# Mutating an antibody Fv against N(4)-acetylcytidine amidohydrolase

The target was N(4)-acetylcytidine amidohydrolase from Yersinia pseudotuberculosis serotype IB.

Target (residues cited without a prefix): MNREITFFGRFEADILADRKTITIRDSSESDFRSGEVLRVCRNEDGVFFCHIKVKSVTPVTLDGLSERHAEQENMSLDELKKVIKAIYPGLDRFYVIEFTRC

Starting Fv (heavy chain H: and light chain L:, each numbered sequentially): VH: QITLKESGPTLVKPTQTLTLTCTVSGFSHTPSFDNWIRQPPGKALEWLGVIAHHGYKEYNAAFMSRLTITKDNSKNQVVLTMNNMDPVDTATYYCARRNREVSLFTLLYWGQGTLVTVSS VL: DIQMTQSPSSLSASVGDRVTITCKASQDISYYLAWYQQKPGKAPKLLIYDASFRNTGVPDRFSGSGYGTDFTFTISSLQPEDIATYFCQQADDMLVTFGQGTKLEIK

The predicted pose of the binder on its target:
């Protein structure tokens, strides 16, 4: 069985429409491999909704987040940094997981 | 569905230490942020502190000198320890969880609370 | 600390009435405002997040609006099962703060 990754349900449409093509995680979710297929489940209830294929996993710091990352996350850069700080308070080493829907 | 349930003593004497446990059941979301909140009778809810799955902790400055929050991820338990209890600490104590998603500090899941009375 | 001023403290209304509750924040919190329902002896239930988005499973009669400092929660047509205490929460700062709550009763 493929490994799982979760997203909040409001992102389901963005992921299915390829408007959201990255996710930014801490080290606990950084060991995915390029080419690996993951089962995507809603964070709220665990319900499966698609598969994604990992393209890359790249380290980044908060200040290293760029307008390109924000575009791939479907939000402004200022909003992205605020969200990352709220999700990962006290951390400054993150991993950009780039993916495609499959 | 995820559920949270507070457990521990309902009566504590002044100066004693309160220990409450929040047990999380059901589908486990990671990363997760577990909060303790209390409500004194007839007053607004007060946030006490938070512990994240990765060990980050933050406490309300008003309580930080006597407050400790710990988490056992293997048991899905979050423990509140509050020293030197006083009658003004009488309140209903809640645990509540937010997940990693976009609502910043919105508390998505709540326990039903446990009333703790502090009296001699 | 961001202070939340909620009004009214209690409210009595008839089935079918439109009910409005307000919260005011002591500083700009953008749209980061949540509304909760709590029935006696039960866990609080998240109804509205980000000022205006209904949580999963929340009936259409519940709505929220506002931005910045002034926020409104509305029940468009009060039902008997809506008897509860309602409270707001600012979610802009990690030290979250709450309104004192509004006890809603059916007259």
């Amino acid at each position: 069985m493929n490994r799982e990754i979760t997203f909040f349900g409001r992102f389901e449409a963005d992921i299915l429409a390829d408007r959201k093509t990255i996710t930014i995680r801490d080290s606990s979710e950084s060991d995915f491999r390029s080419g690996e297929v993951l089962r995507v489940c809603r964070n709220e209830d665990g319900v499966f909704f698609c598969h994604i294929k990992v393209k890359s996993v790249t380290p980044v710091t908060l200040d290293g987040l760029s307008e390109r990352h924000a575009e791939q996350e479907n939000m402004s850069l200022d909003e992205l940094k605020k969200v990352i700080k709220a999700i990962y308070p006290g951390l400054d080493r993150f991993y950009v997981i780039e993916f495609t829907r499959c | 569905q995820i559920t949270l349930k507070e457990s521990g003593p309902t009566l504590v004497k002044p100066t004693q230490t309160l220990t409450l446990t929040c047990t999380v059941s059901g589908f486990s979301h990671t990363p997760s942020f577990d909060n303790w909140i209390r409500q004194p009778p007839g007053k607004a809810l007060e946030w006490l502190g938070v512990i994240a799955h990765h060990g980050y902790k933050e406490y309300n400055a008003a309580f930080m000198s006597r407050l400790t929050i710990t988490k056992d991820n293997s048991k899905n338990q979050v423990v509140l320890t509050m020293n030197n209890m006083d009658p003004v600490d009488t309140a209903t104590y809640y645990c509540a969880r937010r997940n990693r998603e976009v609502s910043l500090f919105t508390l998505l899941y709540w326990g039903q609370g446990t009333l703790v009375t502090v009296s001699s | 600390d961001i202070q939340m001023t909620q009004s009214p403290s209690s409210l009595s209304a008839s089935v079918g009435d439109r009910v409005t509750i307000t919260c005011k924040a002591s500083q700009d919190i953008s749209y980061y405002l949540a509304w909760y329902q709590q029935k006696p002896g039960k866990a609080p239930k998240l109804l509205i997040y980000d000022a205006s988005f209904r949580n999963t499973g929340v009936p259409d009669r519940f709505s929220g609006s506002g931005y910045g400092t002034d926020f409104t929660f509305t029940i468009s047509s009060l039902q008997p099962e809506d008897i509860a205490t309602y409270f707001c929460q600012q979610a802009d700062d990690m030290l979250v703060t709450f309104g004192q709550g509004t006890k809603l009763e059916i007259k």

All structures and binding effects here were computed, and would need confirming by experiment.

## Step 1: H:p.Arg98Tyr and H:p.Asn99Ser

The CDR-H3 mutations H:p.Arg98Tyr and H:p.Asn99Ser had essentially no predicted effect on affinity. They replaced a positive charge with an aromatic ring and shortened a polar side chain. Neither design could be placed reliably on the target, so contacts offered no explanation. The starting Fv remained the incumbent, the best design so far.

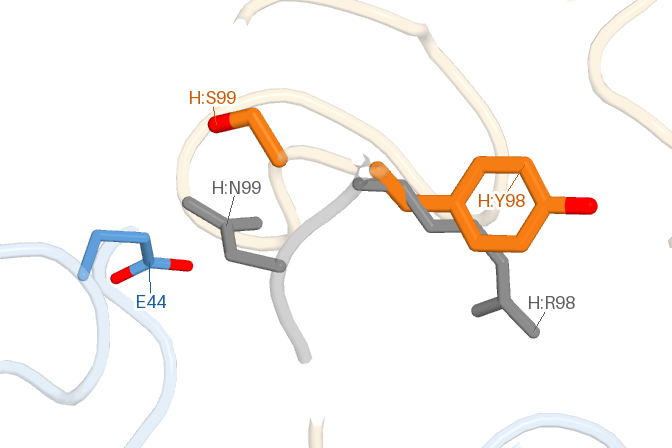
H:p.Arg98Tyr and H:p.Asn99Ser near target Glu44, with the old binder overlaid on the new pose, old side chains gray, new ones orange and the target blue. These views use one predicted model apiece and draw its polar contacts as dashes; the discussion ignores those that don't recur across predictions.

## Step 2: H:p.His54Leu and H:p.Leu104Asp

Benchmarked against the incumbent, the variant with H:p.His54Leu and H:p.Leu104Asp ranked lower for predicted binding. CDR-H2 lost a polar ring, while CDR-H3 exchanged a hydrophobic side chain for a charge that is costly to bury. The binding geometry stayed uncertain, and neither mutation could be blamed individually. Both were dropped.

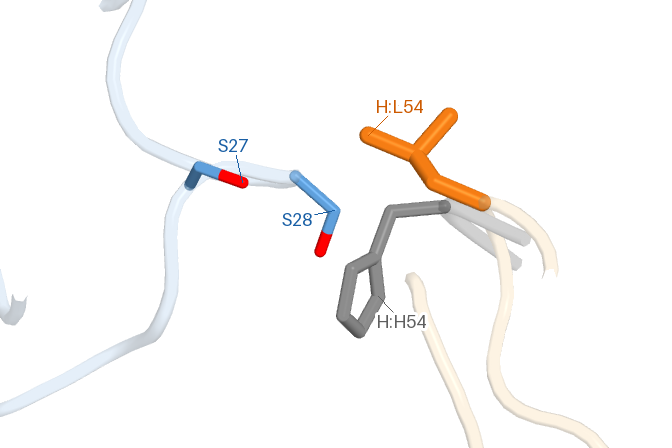
H:p.His54Leu near target Ser27 and Ser28, with the old binder overlaid on the new pose.

## Step 3: H:p.His54Asn and H:p.Glu101Asp

For binding to the target, H:p.His54Asn with H:p.Glu101Asp was predicted to be neutral. This variant could be positioned: in CDR-H3, H:Asp101 hydrogen-bonded to the backbone of target Phe8 and lay against Phe8 and Phe11, while H:Asn54 found no consistent partner. A clearer model did not mean stronger predicted binding, and the incumbent stayed.

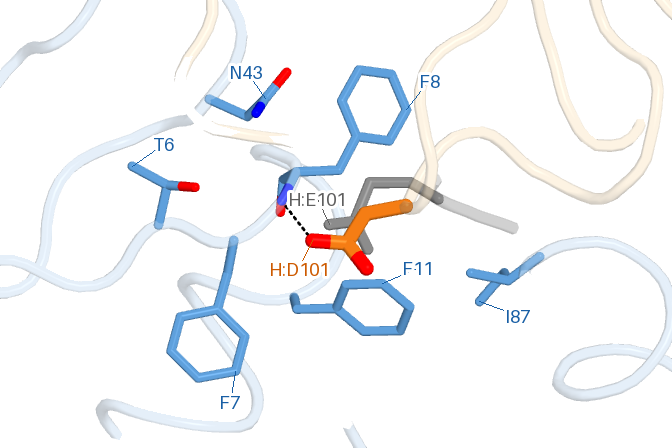
H:p.Glu101Asp beside target Phe7, Phe8 and Phe11.

## Step 4: H:p.His53Tyr

Carrying H:p.His53Tyr, the binder formed a modelled interaction stronger than the incumbent's. The old CDR-H2 histidine had no dependable placement, and the tyrosine only grazed target Asp26, Ile87, Tyr88 and Leu91. A larger ring with a hydroxyl may have suited this partly hydrophobic, partly polar patch, although such light contact hardly explained the gain. The variant became the incumbent.

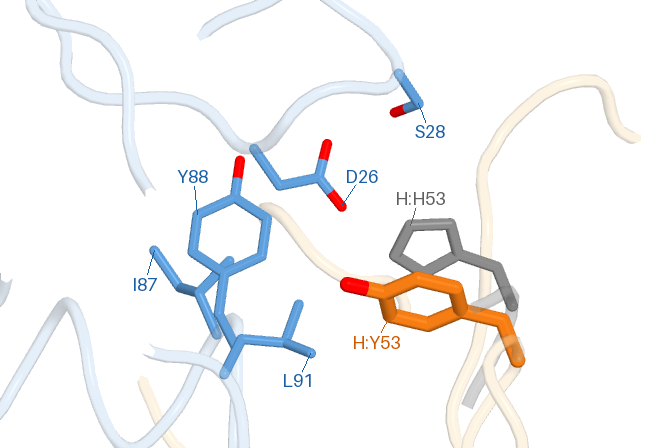
H:p.His53Tyr among target Asp26, Ile87, Tyr88 and Leu91.

## Step 5: H:p.Arg100Lys

Were the binder to carry H:p.Arg100Lys, its affinity would be expected to hold steady. The CDR-H3 arginine formed salt bridges with target Asp26 and Glu29. Lysine kept only the latter but added a hydrogen bond to Tyr88, and both side chains rested on Ile87 and Tyr88 near the like-charged Arg25. New contacts, including those from H:Tyr53 and H:Asn99, may have offset the lost bridge. Arginine was retained.

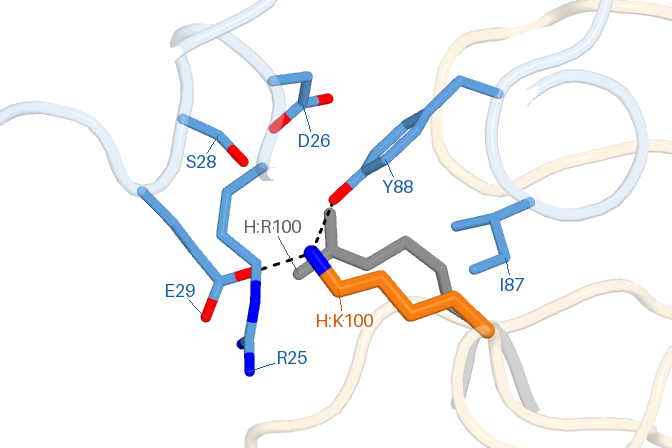
H:p.Arg100Lys with target Arg25, Asp26, Glu29 and Tyr88.

## Step 6: H:p.Glu58Ser and H:p.Glu101Asp

With H:p.Glu58Ser and H:p.Glu101Asp, predicted engagement of the target remained about the same. Neither residue at H:58, in CDR-H2, made lasting contact. H:Asp101 still touched target Phe8 but lost both glutamate's salt bridge to Arg25 and its proximity to the negative Glu29. Removing an attraction and a repulsion together may have left little net change. Neither mutation was kept.

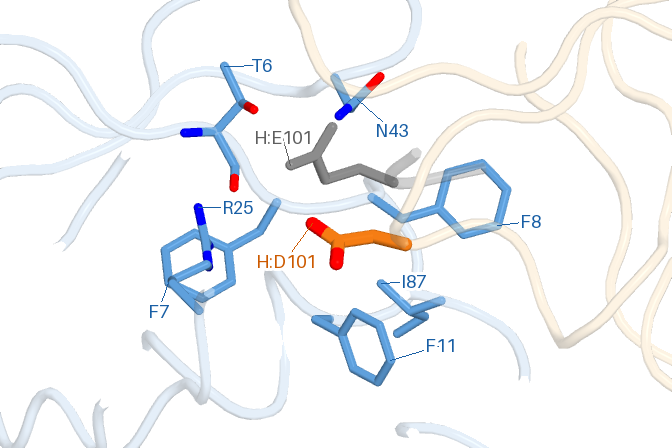
H:p.Glu101Asp near target Phe8, Phe11 and Arg25.

## Step 7: H:p.Tyr56Phe

The computed effect of H:p.Tyr56Phe on affinity was negligible. The CDR-H2 tyrosine lay against target Pro89 and Gly90, whereas phenylalanine met only Pro89. With the ring still on the proline and a few contacts gained elsewhere, the hydroxyl appeared dispensable. The incumbent stood.

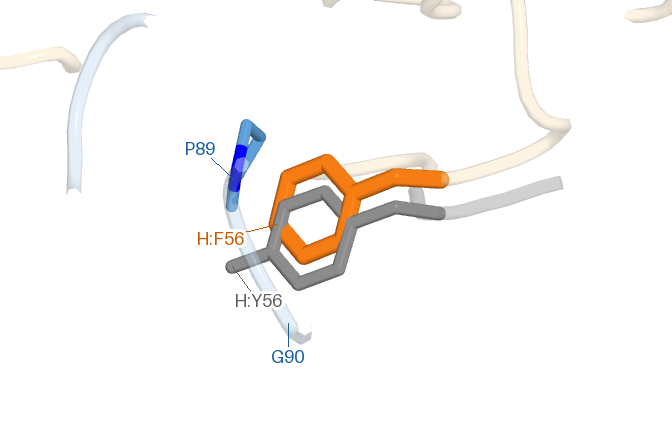
H:p.Tyr56Phe beside target Pro89 and Gly90.

## Step 8: L:p.Tyr32Trp

Compared with the incumbent, the L:p.Tyr32Trp variant ranked about equally for predicted binding. In CDR-L1, tyrosine's hydrogen bond to target Glu79 gave way to tryptophan's packing against Arg10, Glu79 and Val83. The broader ring plausibly made up for the missing polar bond, but the mutation was not adopted.

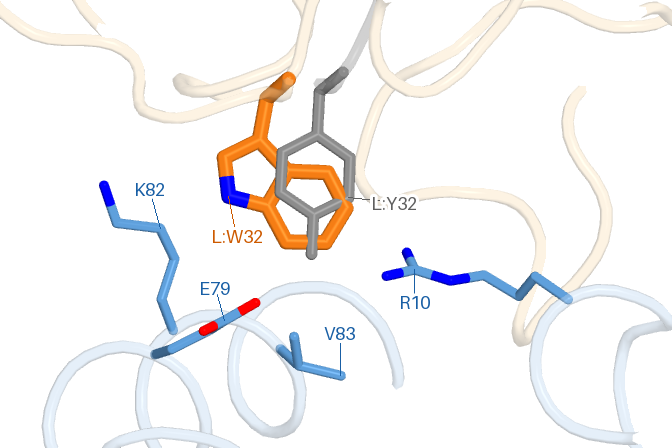
L:p.Tyr32Trp with target Arg10, Glu79, Lys82 and Val83.

## Step 9: H:p.Glu101Val and L:p.Tyr32Gln

For target binding, H:p.Glu101Val with L:p.Tyr32Gln was computed to be detrimental, and the complex no longer had a well-defined arrangement. Valine could not reproduce glutamate's salt bridge to target Arg25, and glutamine might not have reached Glu79 as tyrosine had. Either change could have mattered, and both were discarded.

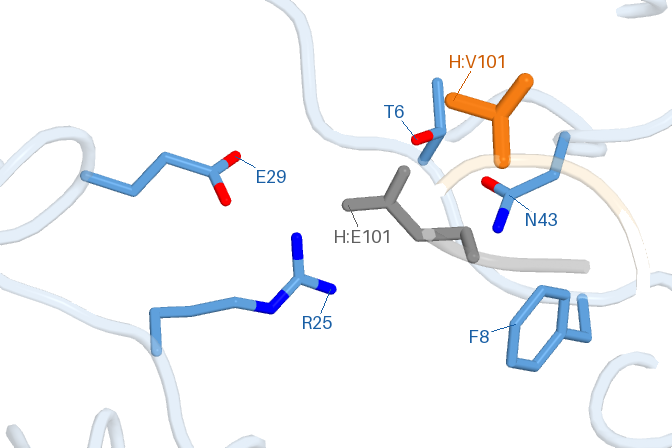
H:p.Glu101Val near target Phe8, Arg25 and Glu29.

## Step 10: L:p.Val96Ile

Carrying L:p.Val96Ile, the binder roughly matched the incumbent in predicted binding strength. Neither side chain at this CDR-L3 position consistently reached the target, so an extra methylene presumably had little to offer. Elsewhere, contacts with target Asn43 and Ile87 appeared while salt bridges to Glu29 and Arg10 disappeared. Valine stayed.

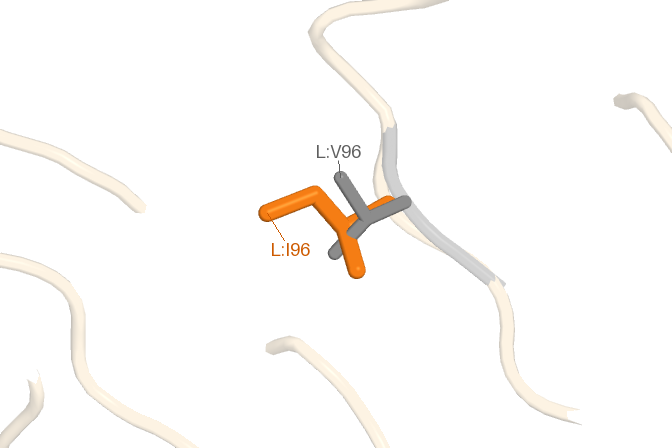
L:p.Val96Ile, with the old binder overlaid on the new pose and no target residue near enough to draw.

## Step 11: H:p.His54Asn and H:p.Ser103Gly

If the binder carried H:p.His54Asn and H:p.Ser103Gly, its affinity was expected to stay level. Asparagine preserved histidine's hydrogen bond to the backbone of target Pro89, though not its packing against Pro89 and Leu91. In CDR-H3, serine had only brushed Phe8 and Arg10, and glycine still brushed Phe8, so probably little was sacrificed there. The incumbent was unchanged.

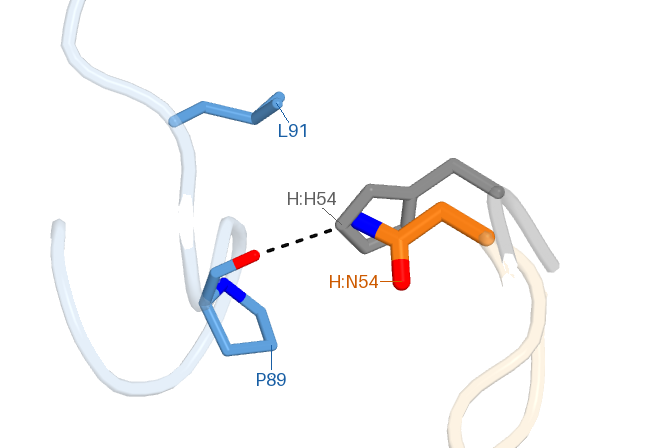
H:p.His54Asn beside target Pro89 and Leu91.

## Step 12: H:p.Arg98Met and H:p.Glu101Tyr

With H:p.Arg98Met and H:p.Glu101Tyr, modelled engagement of the target waned. The arginine had hydrogen-bonded to the backbone of target Ala86, and the glutamate had paired with Arg25. Methionine lacks a side-chain donor, and tyrosine is bulky and uncharged, but without a trustworthy structure for the variant these remained only possible causes. The pair was rejected.

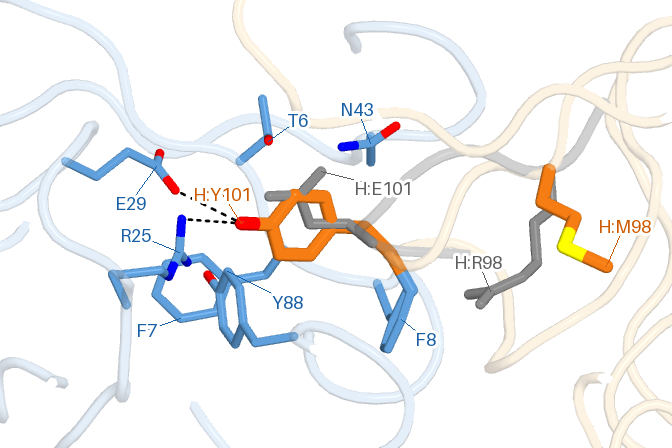
H:p.Arg98Met and H:p.Glu101Tyr with target Phe8, Arg25, Glu29 and Tyr88.

## Step 13: H:p.Tyr53Phe and H:p.Val102Leu

The predicted effect of H:p.Tyr53Phe and H:p.Val102Leu on affinity was detrimental. H:Tyr53 had touched the target only lightly, H:Val102 in CDR-H3 had no regular partner, and the variant's placement was uncertain. Contacts thus could not show whether the missing hydroxyl or the longer aliphatic side chain was responsible. Neither was carried forward.

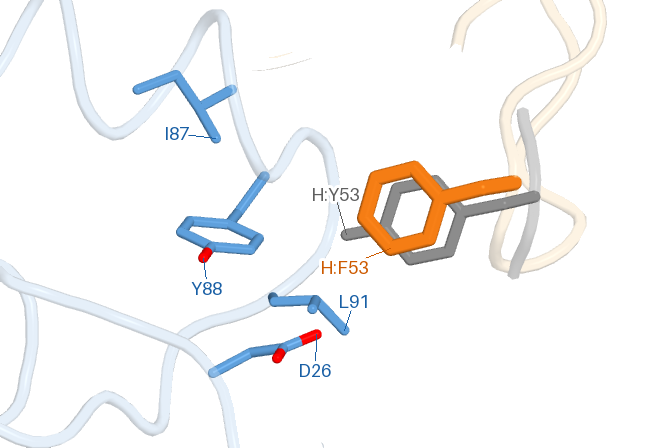
H:p.Tyr53Phe among target Asp26, Ile87, Tyr88 and Leu91.

## Step 14: H:p.Phe33Leu and H:p.Glu101Asp

Set against the incumbent, the variant with H:p.Phe33Leu and H:p.Glu101Asp ranked far higher for predicted binding. In CDR-H1, leucine kept phenylalanine's contact with target Pro89 but released Ile87. H:Asp101 retained the Arg25 salt bridge, avoided the like-charged Glu29, and extended its packing from Phe8 to Phe7 and Phe11. H:Tyr53 settled against Asp26 and Tyr88, and H:His54 against Tyr88, although L:Tyr32 lost its bond to Glu79.

The two smaller side chains may have let the heavy chain sit more snugly. Aspartate had brought no gain with other partners in steps 3 and 6, and leucine was never tried alone, so credit belonged to the pair. Both entered the incumbent.

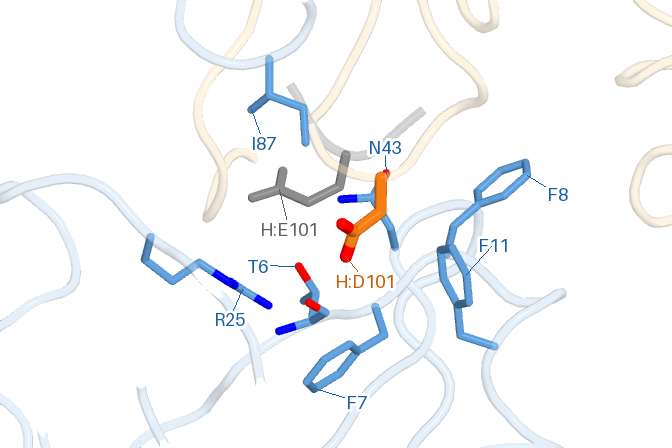
H:p.Glu101Asp with target Phe7, Phe8, Phe11 and Arg25.

## Step 15: H:p.His54Tyr

For binding to the target, H:p.His54Tyr was modelled as neutral. Like histidine, tyrosine lay against target Tyr88, Pro89 and Leu91 and hydrogen-bonded to the Pro89 backbone. The two polar rings apparently did the same job, despite shifts in surrounding contacts. Histidine was kept.

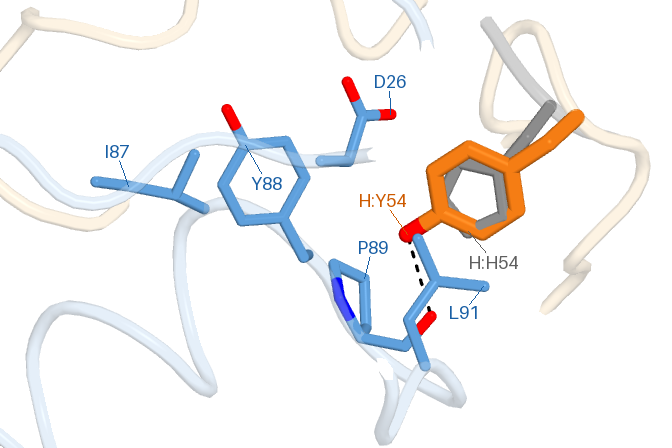
H:p.His54Tyr beside target Tyr88, Pro89 and Leu91.

## Step 16: H:p.Pro31Val and H:p.Val102Gly

Carrying H:p.Pro31Val and H:p.Val102Gly, the binder was predicted to hold the target more strongly than the incumbent did. In CDR-H1, valine rested on target Tyr88 as proline had. H:Gly102 only skimmed Phe8, against which the old valine had packed, and L:Tyr32 regained its hydrogen bond to Glu79. Local contacts did not explain the improvement, but removing a proline and adding a glycine may have freed the loops to adjust. Both mutations were kept.

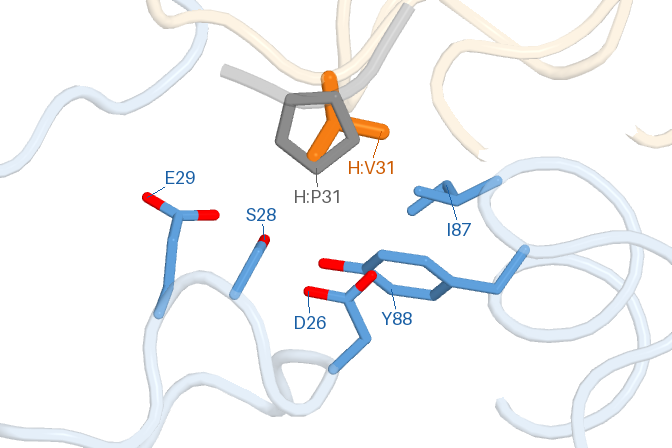
H:p.Pro31Val near target Glu29, Ile87 and Tyr88.

## The resulting design

The best design combined H:p.Pro31Val, H:p.Phe33Leu, H:p.His53Tyr, H:p.Glu101Asp and H:p.Val102Gly. It ranked far above the starting Fv for predicted binding, and its interface was modelled with moderate confidence.

Final Fv: VH: QITLKESGPTLVKPTQTLTLTCTVSGFSHTVSLDNWIRQPPGKALEWLGVIAYHGYKEYNAAFMSRLTITKDNSKNQVVLTMNNMDPVDTATYYCARRNRDGSLFTLLYWGQGTLVTVSS VL: DIQMTQSPSSLSASVGDRVTITCKASQDISYYLAWYQQKPGKAPKLLIYDASFRNTGVPDRFSGSGYGTDFTFTISSLQPEDIATYFCQQADDMLVTFGQGTKLEIK

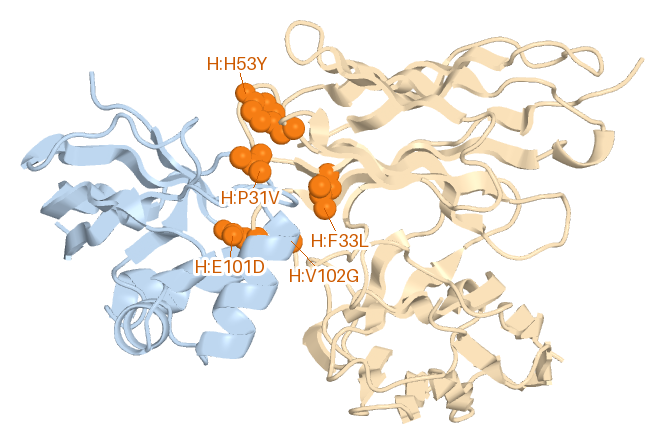
The final complex, with the target pale blue, the binder pale orange and side chains that differ from the start as orange spheres.

## What this target wants from a binder

The predictions favored an interface centered on CDR-H3. A short acidic H:Asp101 fitted against target Phe8 and Phe11, and a long basic H:Arg100 lay on Ile87 while hydrogen-bonding to Tyr88 and the Ile24 backbone. H:Arg98 and H:Asn99 supplied hydrogen bonds to Ala86 and Asn43, respectively. Hydrophobic H:Leu104 and H:Phe105 covered the helix around Ala86, and H:Leu108 met Phe8.

Around target Tyr88 to Leu91, the models favored aliphatic residues at H:31 and H:33, a polar side chain at H:54 and an aromatic ring at H:56. Tyrosine was preferred at H:53, although it was not among the final model's main contacts, and glycine at H:102 was favored together with H:Val31. The light chain complemented the target's charges: L:Tyr31 and L:Tyr32 bonded to Glu79, L:Asp50 paired with Arg10, and L:Asp92 with Lys82.

The predictions disfavored both variants that removed the acid at H:101, which also replaced L:Tyr32 or H:Arg98. They likewise argued against H:Leu54 with H:Asp104, and H:Phe53 with H:Leu102. Each of these losses came from paired mutations, so the caution applied most firmly to the combinations.